Walking through designs of a nanobody against a BrnT family toxin

Target, a BrnT family toxin from Cyanophyceae (possibly one domain of it): MARSRFYLDRLKSTSNVHFPIEMKYQWDNNKATGNLRKHGIDFADAVSIFKDDLAITIFDERFEEERYVTIGIDALGRVLVVVYTVRGDEIRLISARKATRKEQQQYQEG
Starting binder, a nanobody of 113 residues: QVQLQESGGGLVQAGGSLRLSCAASGNVRTIAYTGWYRQAPGKEREFVAAILIGDSTNYADSVKGRFTISRDNAKNTVYLQMNSLKPEDTAVYYCASNFGLYWGQGTQVTVSS

Predicted starting complex, target first:
């Protein structure tokens, strides 16, 4: 039986007992495995870009399902492009890859 | 660096209304997500409502049809209009920006029966 994402959400601790609870992150395990093979980026590492206060986020309305794209720096110092959906306070990752040279320039220039 | 300041809390009779405000200030490139959360004494914090950069909104089932989240970009402020309030809505309400990167100090809402 596969372990649920609920357990992973419960492992995260906040800096304040009364206040901060981090966003819930989830993903399809097959997509995460494929993303790691194709792009070399582990989804569990990629979520750290949401701590980047310089990240750039855009709404991508080209898809029937609403998608968001965030360009940000992860805890390993990589500029990543992460595609995801949002439902309530849950973020569902779709893909994560290193930013291209043009995207890195966009991130640096603001 | 973004600072969030909630306002608009208070004491209200059941069936009444309040409007909470979350004003953002400081340097920020993108406010991708602003969410409202609440925590009653002895309970875990729970999600209430969120508005995203594309103006998509999300609501917890317990508040759908009673609460409305909206944004005024000119004022960098997100609002939570709370109608038909119930004693069960009593809590400290917090706003959070950019998926929990920034949090306000909270504002108390007390709904008396």

BrnT proteins are the toxin halves of bacterial toxin–antitoxin pairs. Binder residues were numbered straight along the chain, not by an antibody scheme. Structures were computed, and every statement about better or worse binding came from a predicted interface, not a measurement.

The modelled site on the target was a mostly greasy patch with a polar rim. M23, F50, Y84, V86 and I91 formed the greasy part, with Y68 and T57 nearby on strands. Around them lay K51, D53, E66, G88 and D89. In the starting binder, F99 of CDR3 sat against the greasy residues, with L101 beside it on K51 and D53. L52 of CDR2 covered Y68 and V86, S56 hydrogen-bonded to E66, and Y33 of CDR1 rested on V86. Each variant below was compared with the best design so far, called the parent.

With G54L and L101E made together, the binder was predicted to bind the target far worse, so the parent was kept. G54 in CDR2 had only grazed the target's F59 and Y68, while L101 had rested on K51 and D53. Neither new side chain could be placed reliably. An acid near D53 may have been unwelcome, but the pair does not show which replacement did the harm.

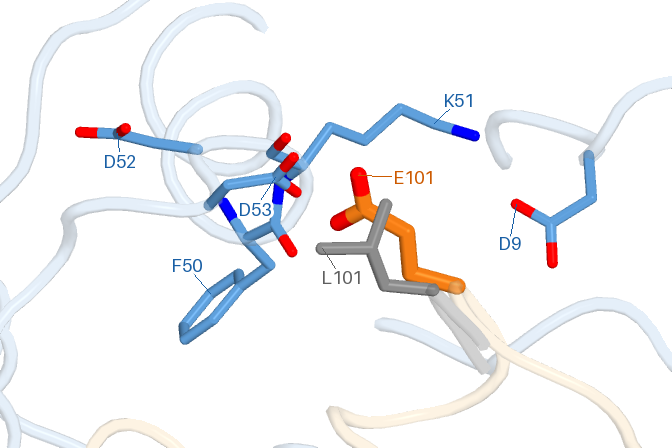
L101E beside target residues F50, K51, D52 and D53, with the old side chain in gray, the new one in orange and the target in blue. Throughout, dashed lines are the polar contacts of just the one model drawn; the discussion ignores those that don't recur across predictions.

S56D appeared to compromise binding in the prediction, and the parent stayed. S56 in CDR2 had hydrogen-bonded to the target's E66. D56 still touched E66 and gained a hydrogen bond to Y68, but it set one negative charge near another, and repulsion is the likely reason for the loss. The neighboring I53 also lost its contact with the target's T57.

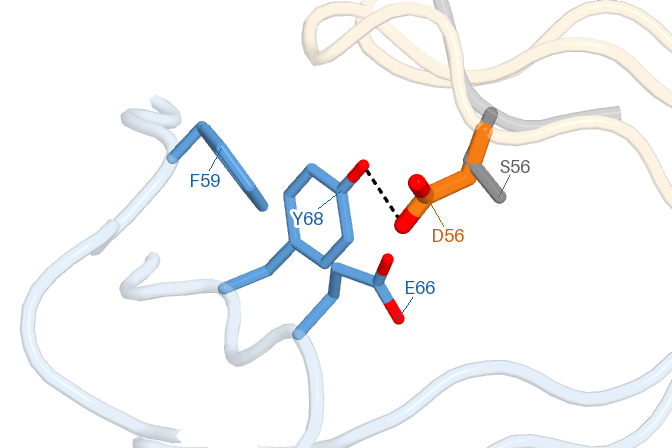
S56D near target residues F59, E66 and Y68.

For F99E with L101E, the predicted verdict was strongly unfavorable, and neither was carried forward. F99 had been surrounded by M23, F50, Y84, V86 and I91, and L101 had covered K51 and D53. The model gave no dependable position for either glutamate. A charged side chain probably suits that greasy surface poorly, though the two effects cannot be separated here.

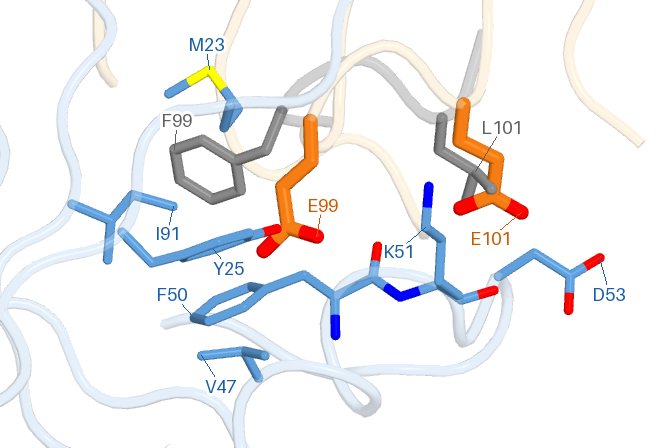
F99E and L101E laid onto the earlier design's pose, with target residues M23, F50, K51, D53 and I91.

The L52F, G54S variant was a drop, predicted to bind the target far worse than the parent, which remained in place. L52 had lain on Y68 and V86, and G54 had hardly met the target. Neither replacement had a trustworthy modelled position. The bulkier ring at 52 may not have fitted, but G54S came with it, so that remains a guess.

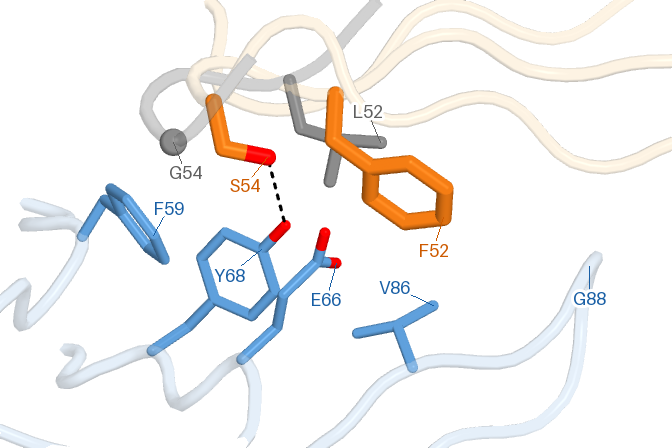
L52F and G54S near target residues F59, Y68 and V86.

Edited by Y33W, the binder was predicted to bind more strongly, and W33 was carried forward into a new parent. Y33 in CDR1 had rested on V86. W33 instead lay against M23 and D89, and its side chain hydrogen-bonded to the backbone of G88. Elsewhere, the binder's Y37 gained contact with I21 and a hydrogen bond to D89, and R45 gained one to the backbone of P20. The larger aromatic surface probably helped.

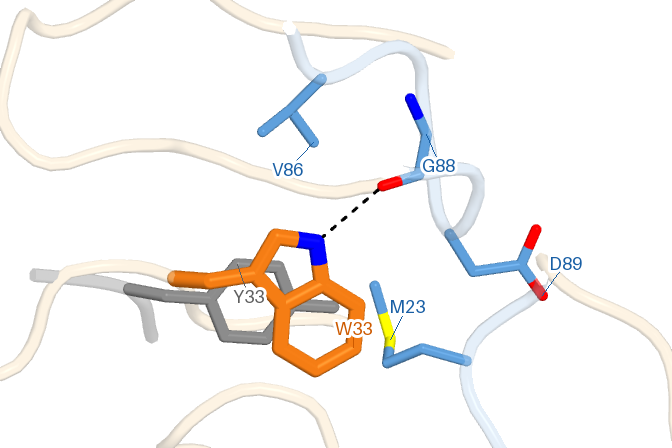
Y33W near target residues M23, V86, G88 and D89.

Predicted binding strength for the S56T variant seemed lower than for the parent, so S56 stayed. The hydrogen bond to the target's E66 survived, and T56 even added side-chain contact with that residue. These contacts do not explain the loss; they show that keeping a hydrogen bond does not guarantee a better prediction.

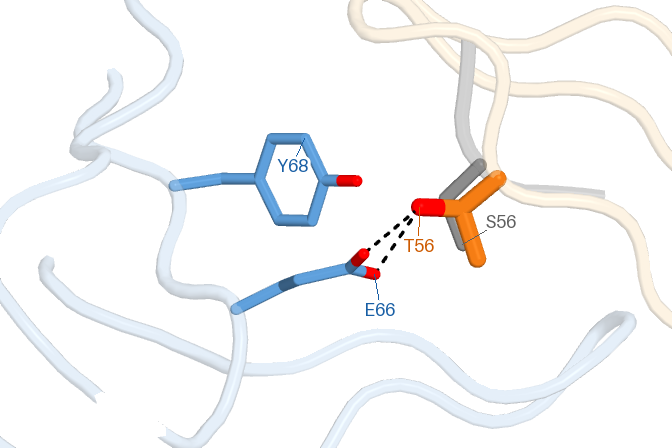
S56T near target residues E66 and Y68.

With L52H and F99D both in place, the binder was expected to bind the target far worse, and the parent was retained. L52 had covered Y68 and V86, while F99 had met M23, F50, Y84 and I91. Neither new side chain was placed with confidence. Both replacements put more polar groups where greasy ones had been, a plausible reason for the loss, though the pair leaves their shares unknown.

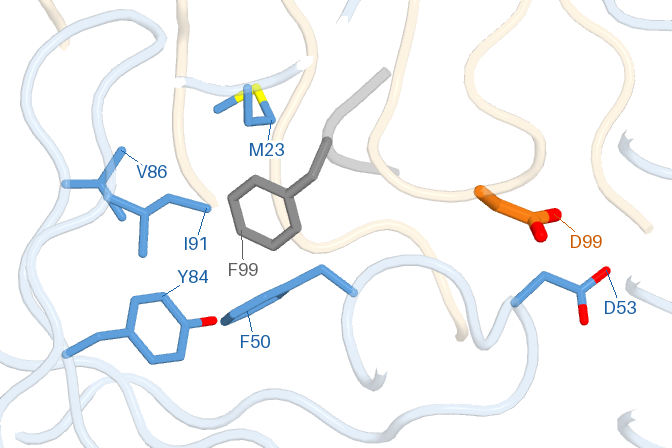
F99D laid onto the earlier design's pose, with target residues M23, F50, Y84, V86 and I91.

T30V appeared to be neutral in the prediction, and the parent was left unchanged. T30 in CDR1 had only skimmed the target's A55, and V30 made no lasting contact at all. With so little at stake in either form, a small effect is what one would expect.

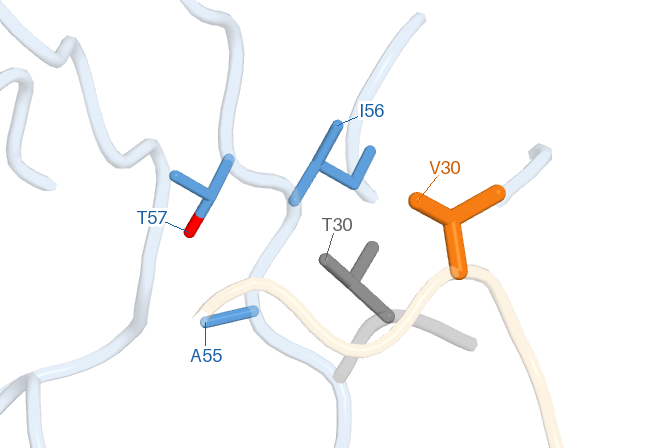
T30V near target residues A55, I56 and T57.

For W33V with L52F, the predicted verdict was heavily unfavorable, and the parent stood. W33 had covered M23 and D89 and hydrogen-bonded to the backbone of G88; L52 had covered Y68 and V86. Neither replacement settled into a reliable position. Valine is much smaller than tryptophan and cannot make its side-chain hydrogen bond, which probably cost something, but L52F may have cost as much or more.

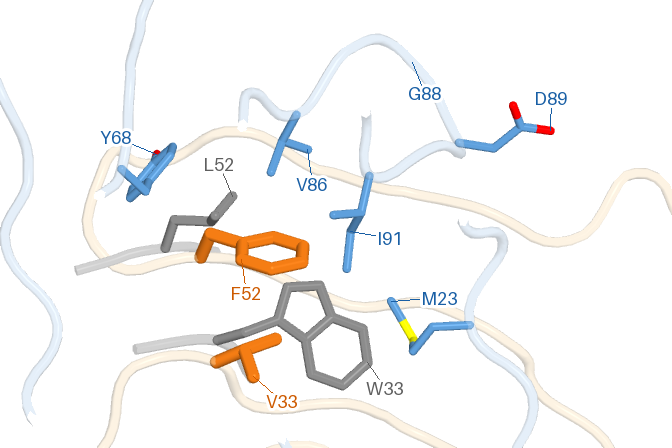
W33V and L52F near target residues M23, Y68, V86, G88 and D89.

The S56A variant brought no gain and no loss in predicted binding, and S56 was kept. Alanine gave up the hydrogen bond to the target's E66 and merely brushed E66 and Y68, while the binder's W103 lost contact with I21. That hydrogen bond therefore seems to have contributed little in the prediction.

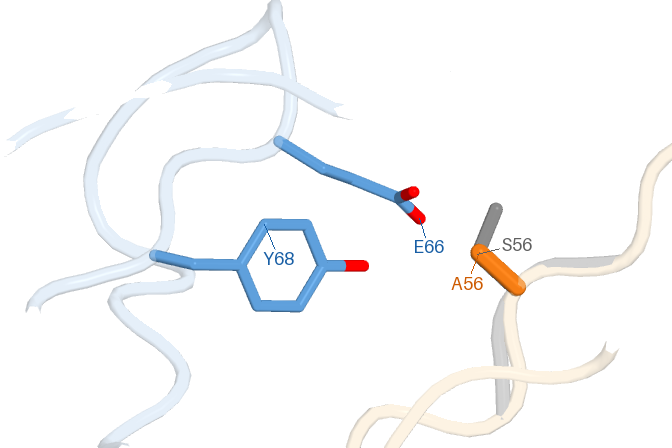
S56A near target residues E66 and Y68.

Edited by I53L, the binder was predicted to bind the target about as strongly as before, and I53 was retained. I53 in CDR2 had rested on Y68. L53 lay on I58 and F59, and its backbone hydrogen-bonded to Y68, but R45 lost its hydrogen bond to P20 and W103 its contact with H18. Isoleucine and leucine are alike in size and greasiness, which fits the even result.

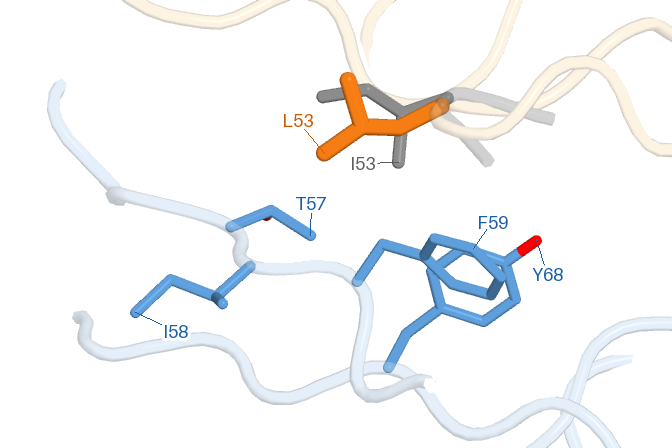
I53L near target residues T57, I58, F59 and Y68.

Predicted binding strength for the A32G, W33Y variant seemed far lower than for the parent, which was kept. A32 had touched the target's T57, and W33 had held M23, D89 and the backbone of G88. Neither new residue was confidently placed. W33Y restored the starting tyrosine, giving up the larger aromatic surface; A32G also removed a small side chain from the interface, and its share is unknown.

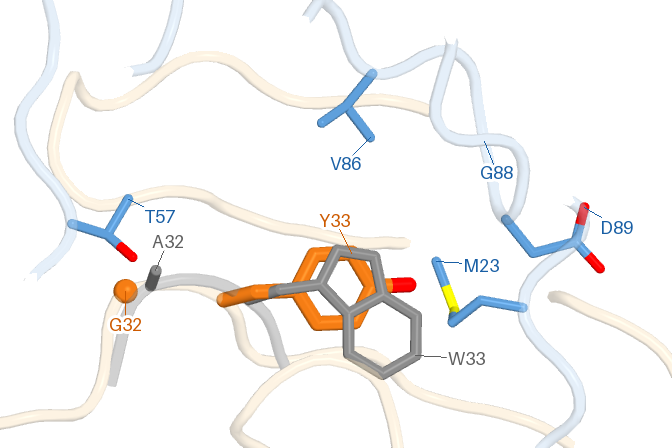
A32G and W33Y near target residues T57, V86, G88 and D89.

With A50T and S56K made together, the binder was predicted to bind the target far worse, so both were dropped. T50 kept A50's contact with G88, and K56 reached F59 and E66. The backbone of the binder's Q1 gained a hydrogen bond to D53, while R45 lost its bond to P20. Lysine's charge is opposite to that of E66, so the contacts do not account for so large a loss.

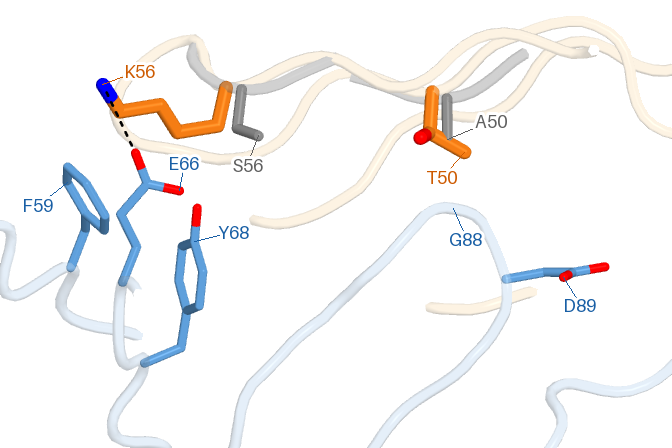
A50T and S56K near target residues F59, E66, Y68 and G88.

G54P appeared to boost binding in the prediction, and P54 was carried forward into a new parent. G54 had only grazed F59 and Y68. P54 lay firmly against F59, and the backbone of neighboring I53 gained a hydrogen bond to Y68. The likely benefit was a nonpolar ring meeting an aromatic one where glycine had offered no side chain.

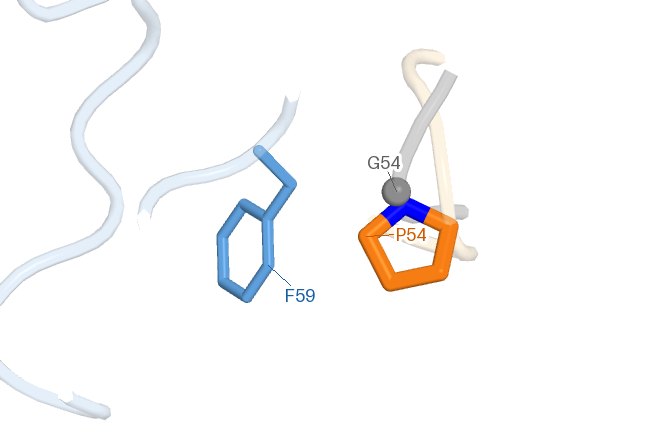
G54P near target residue F59.

For L52G, the predicted verdict was strongly unfavorable, and L52 stayed. L52 had covered Y68 and V86; G52 only brushed Y68. F99 gained contact with V86, but A50 lost G88. This replacement was made alone, so the large loss can be tied to position 52, probably because glycine lacks the greasy side chain.

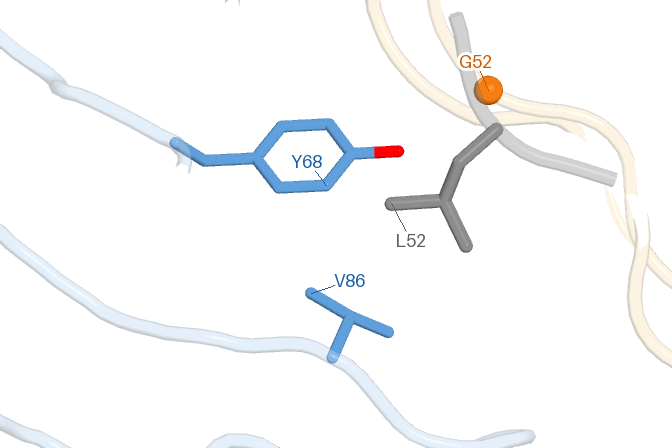
L52G near target residues Y68 and V86.

The F99L variant was a drop, predicted to bind the target far worse, and the parent was kept. F99 had met M23, F50, Y84 and I91, whereas L99 had no dependable position. Leucine is greasy too, so greasiness alone was apparently not enough; the missing aromatic ring is the likely reason.

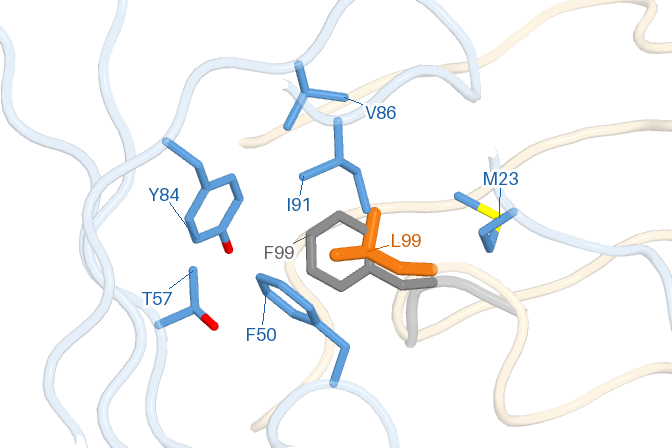
F99L near target residues M23, F50, Y84, V86 and I91.

Edited by F99Y and G100L together, the binder was predicted to bind more strongly, and both replacements were carried forward. Y99 met M23, F50, Y84, V86 and I91 and added a hydrogen bond to Y84. G100 had barely reached I21, whereas L100 lay on I21, E22 and M23. Tyrosine kept the aromatic ring and leucine added greasy surface, but the pair does not show how much each contributed.

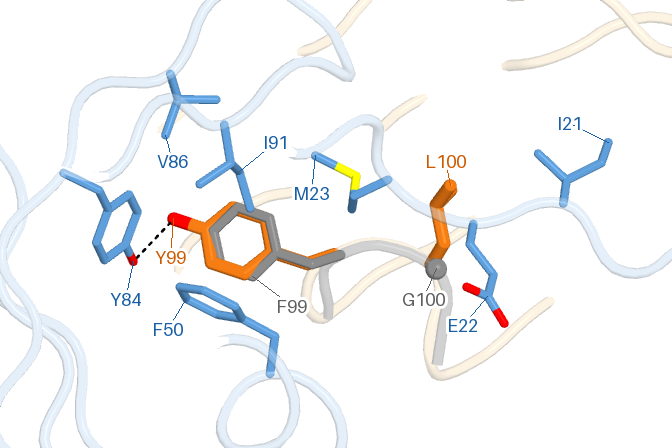
F99Y and G100L near target residues I21, E22, M23, F50, Y84 and I91.

The overall best design carried Y33W, G54P, F99Y and G100L, and was predicted to bind far better than the starting binder, with a confidently modelled interface: QVQLQESGGGLVQAGGSLRLSCAASGNVRTIAWTGWYRQAPGKEREFVAAILIPDSTNYADSVKGRFTISRDNAKNTVYLQMNSLKPEDTAVYYCASNYLLYWGQGTQVTVSS

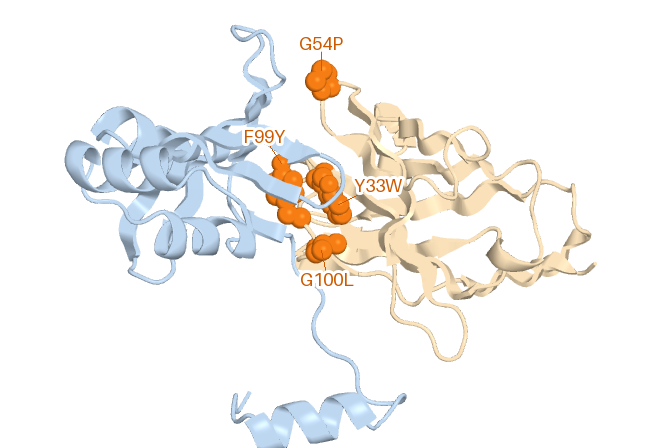
The whole final complex, with the target in pale blue, the binder in pale orange and the side chains that differ from the start as orange spheres.

Taken together, the predictions favored a binder that fills this target's greasy patch. Position 99 called for an aromatic side chain against M23, F50, Y84, V86 and I91: phenylalanine served, and tyrosine was in the best design, while leucine alone was far worse and acids failed in pairs. Position 52 favored leucine over Y68 and V86; glycine alone was far worse, and phenylalanine and histidine fared badly alongside other changes. Position 33 favored tryptophan near M23, G88 and D89, and position 54 favored proline against F59.

Leucine at 100 looked promising over I21 and M23, though it was tried only with F99Y. Leucine at 101, over K51 and D53, is worth keeping, since glutamate there appeared only in failing pairs. Position 53 accepted isoleucine or leucine. At 56, near E66, serine and alanine were predicted equal, while aspartate and threonine were worse, so a small, uncharged residue is the safer choice; lysine was tried only alongside A50T. N58 and F47, which met G88 in the final model, were never varied, so their importance remains untested. Above all, the predictions advise against placing acids in the greasy center or beside E66, and against trimming the side chains at 52 and 99.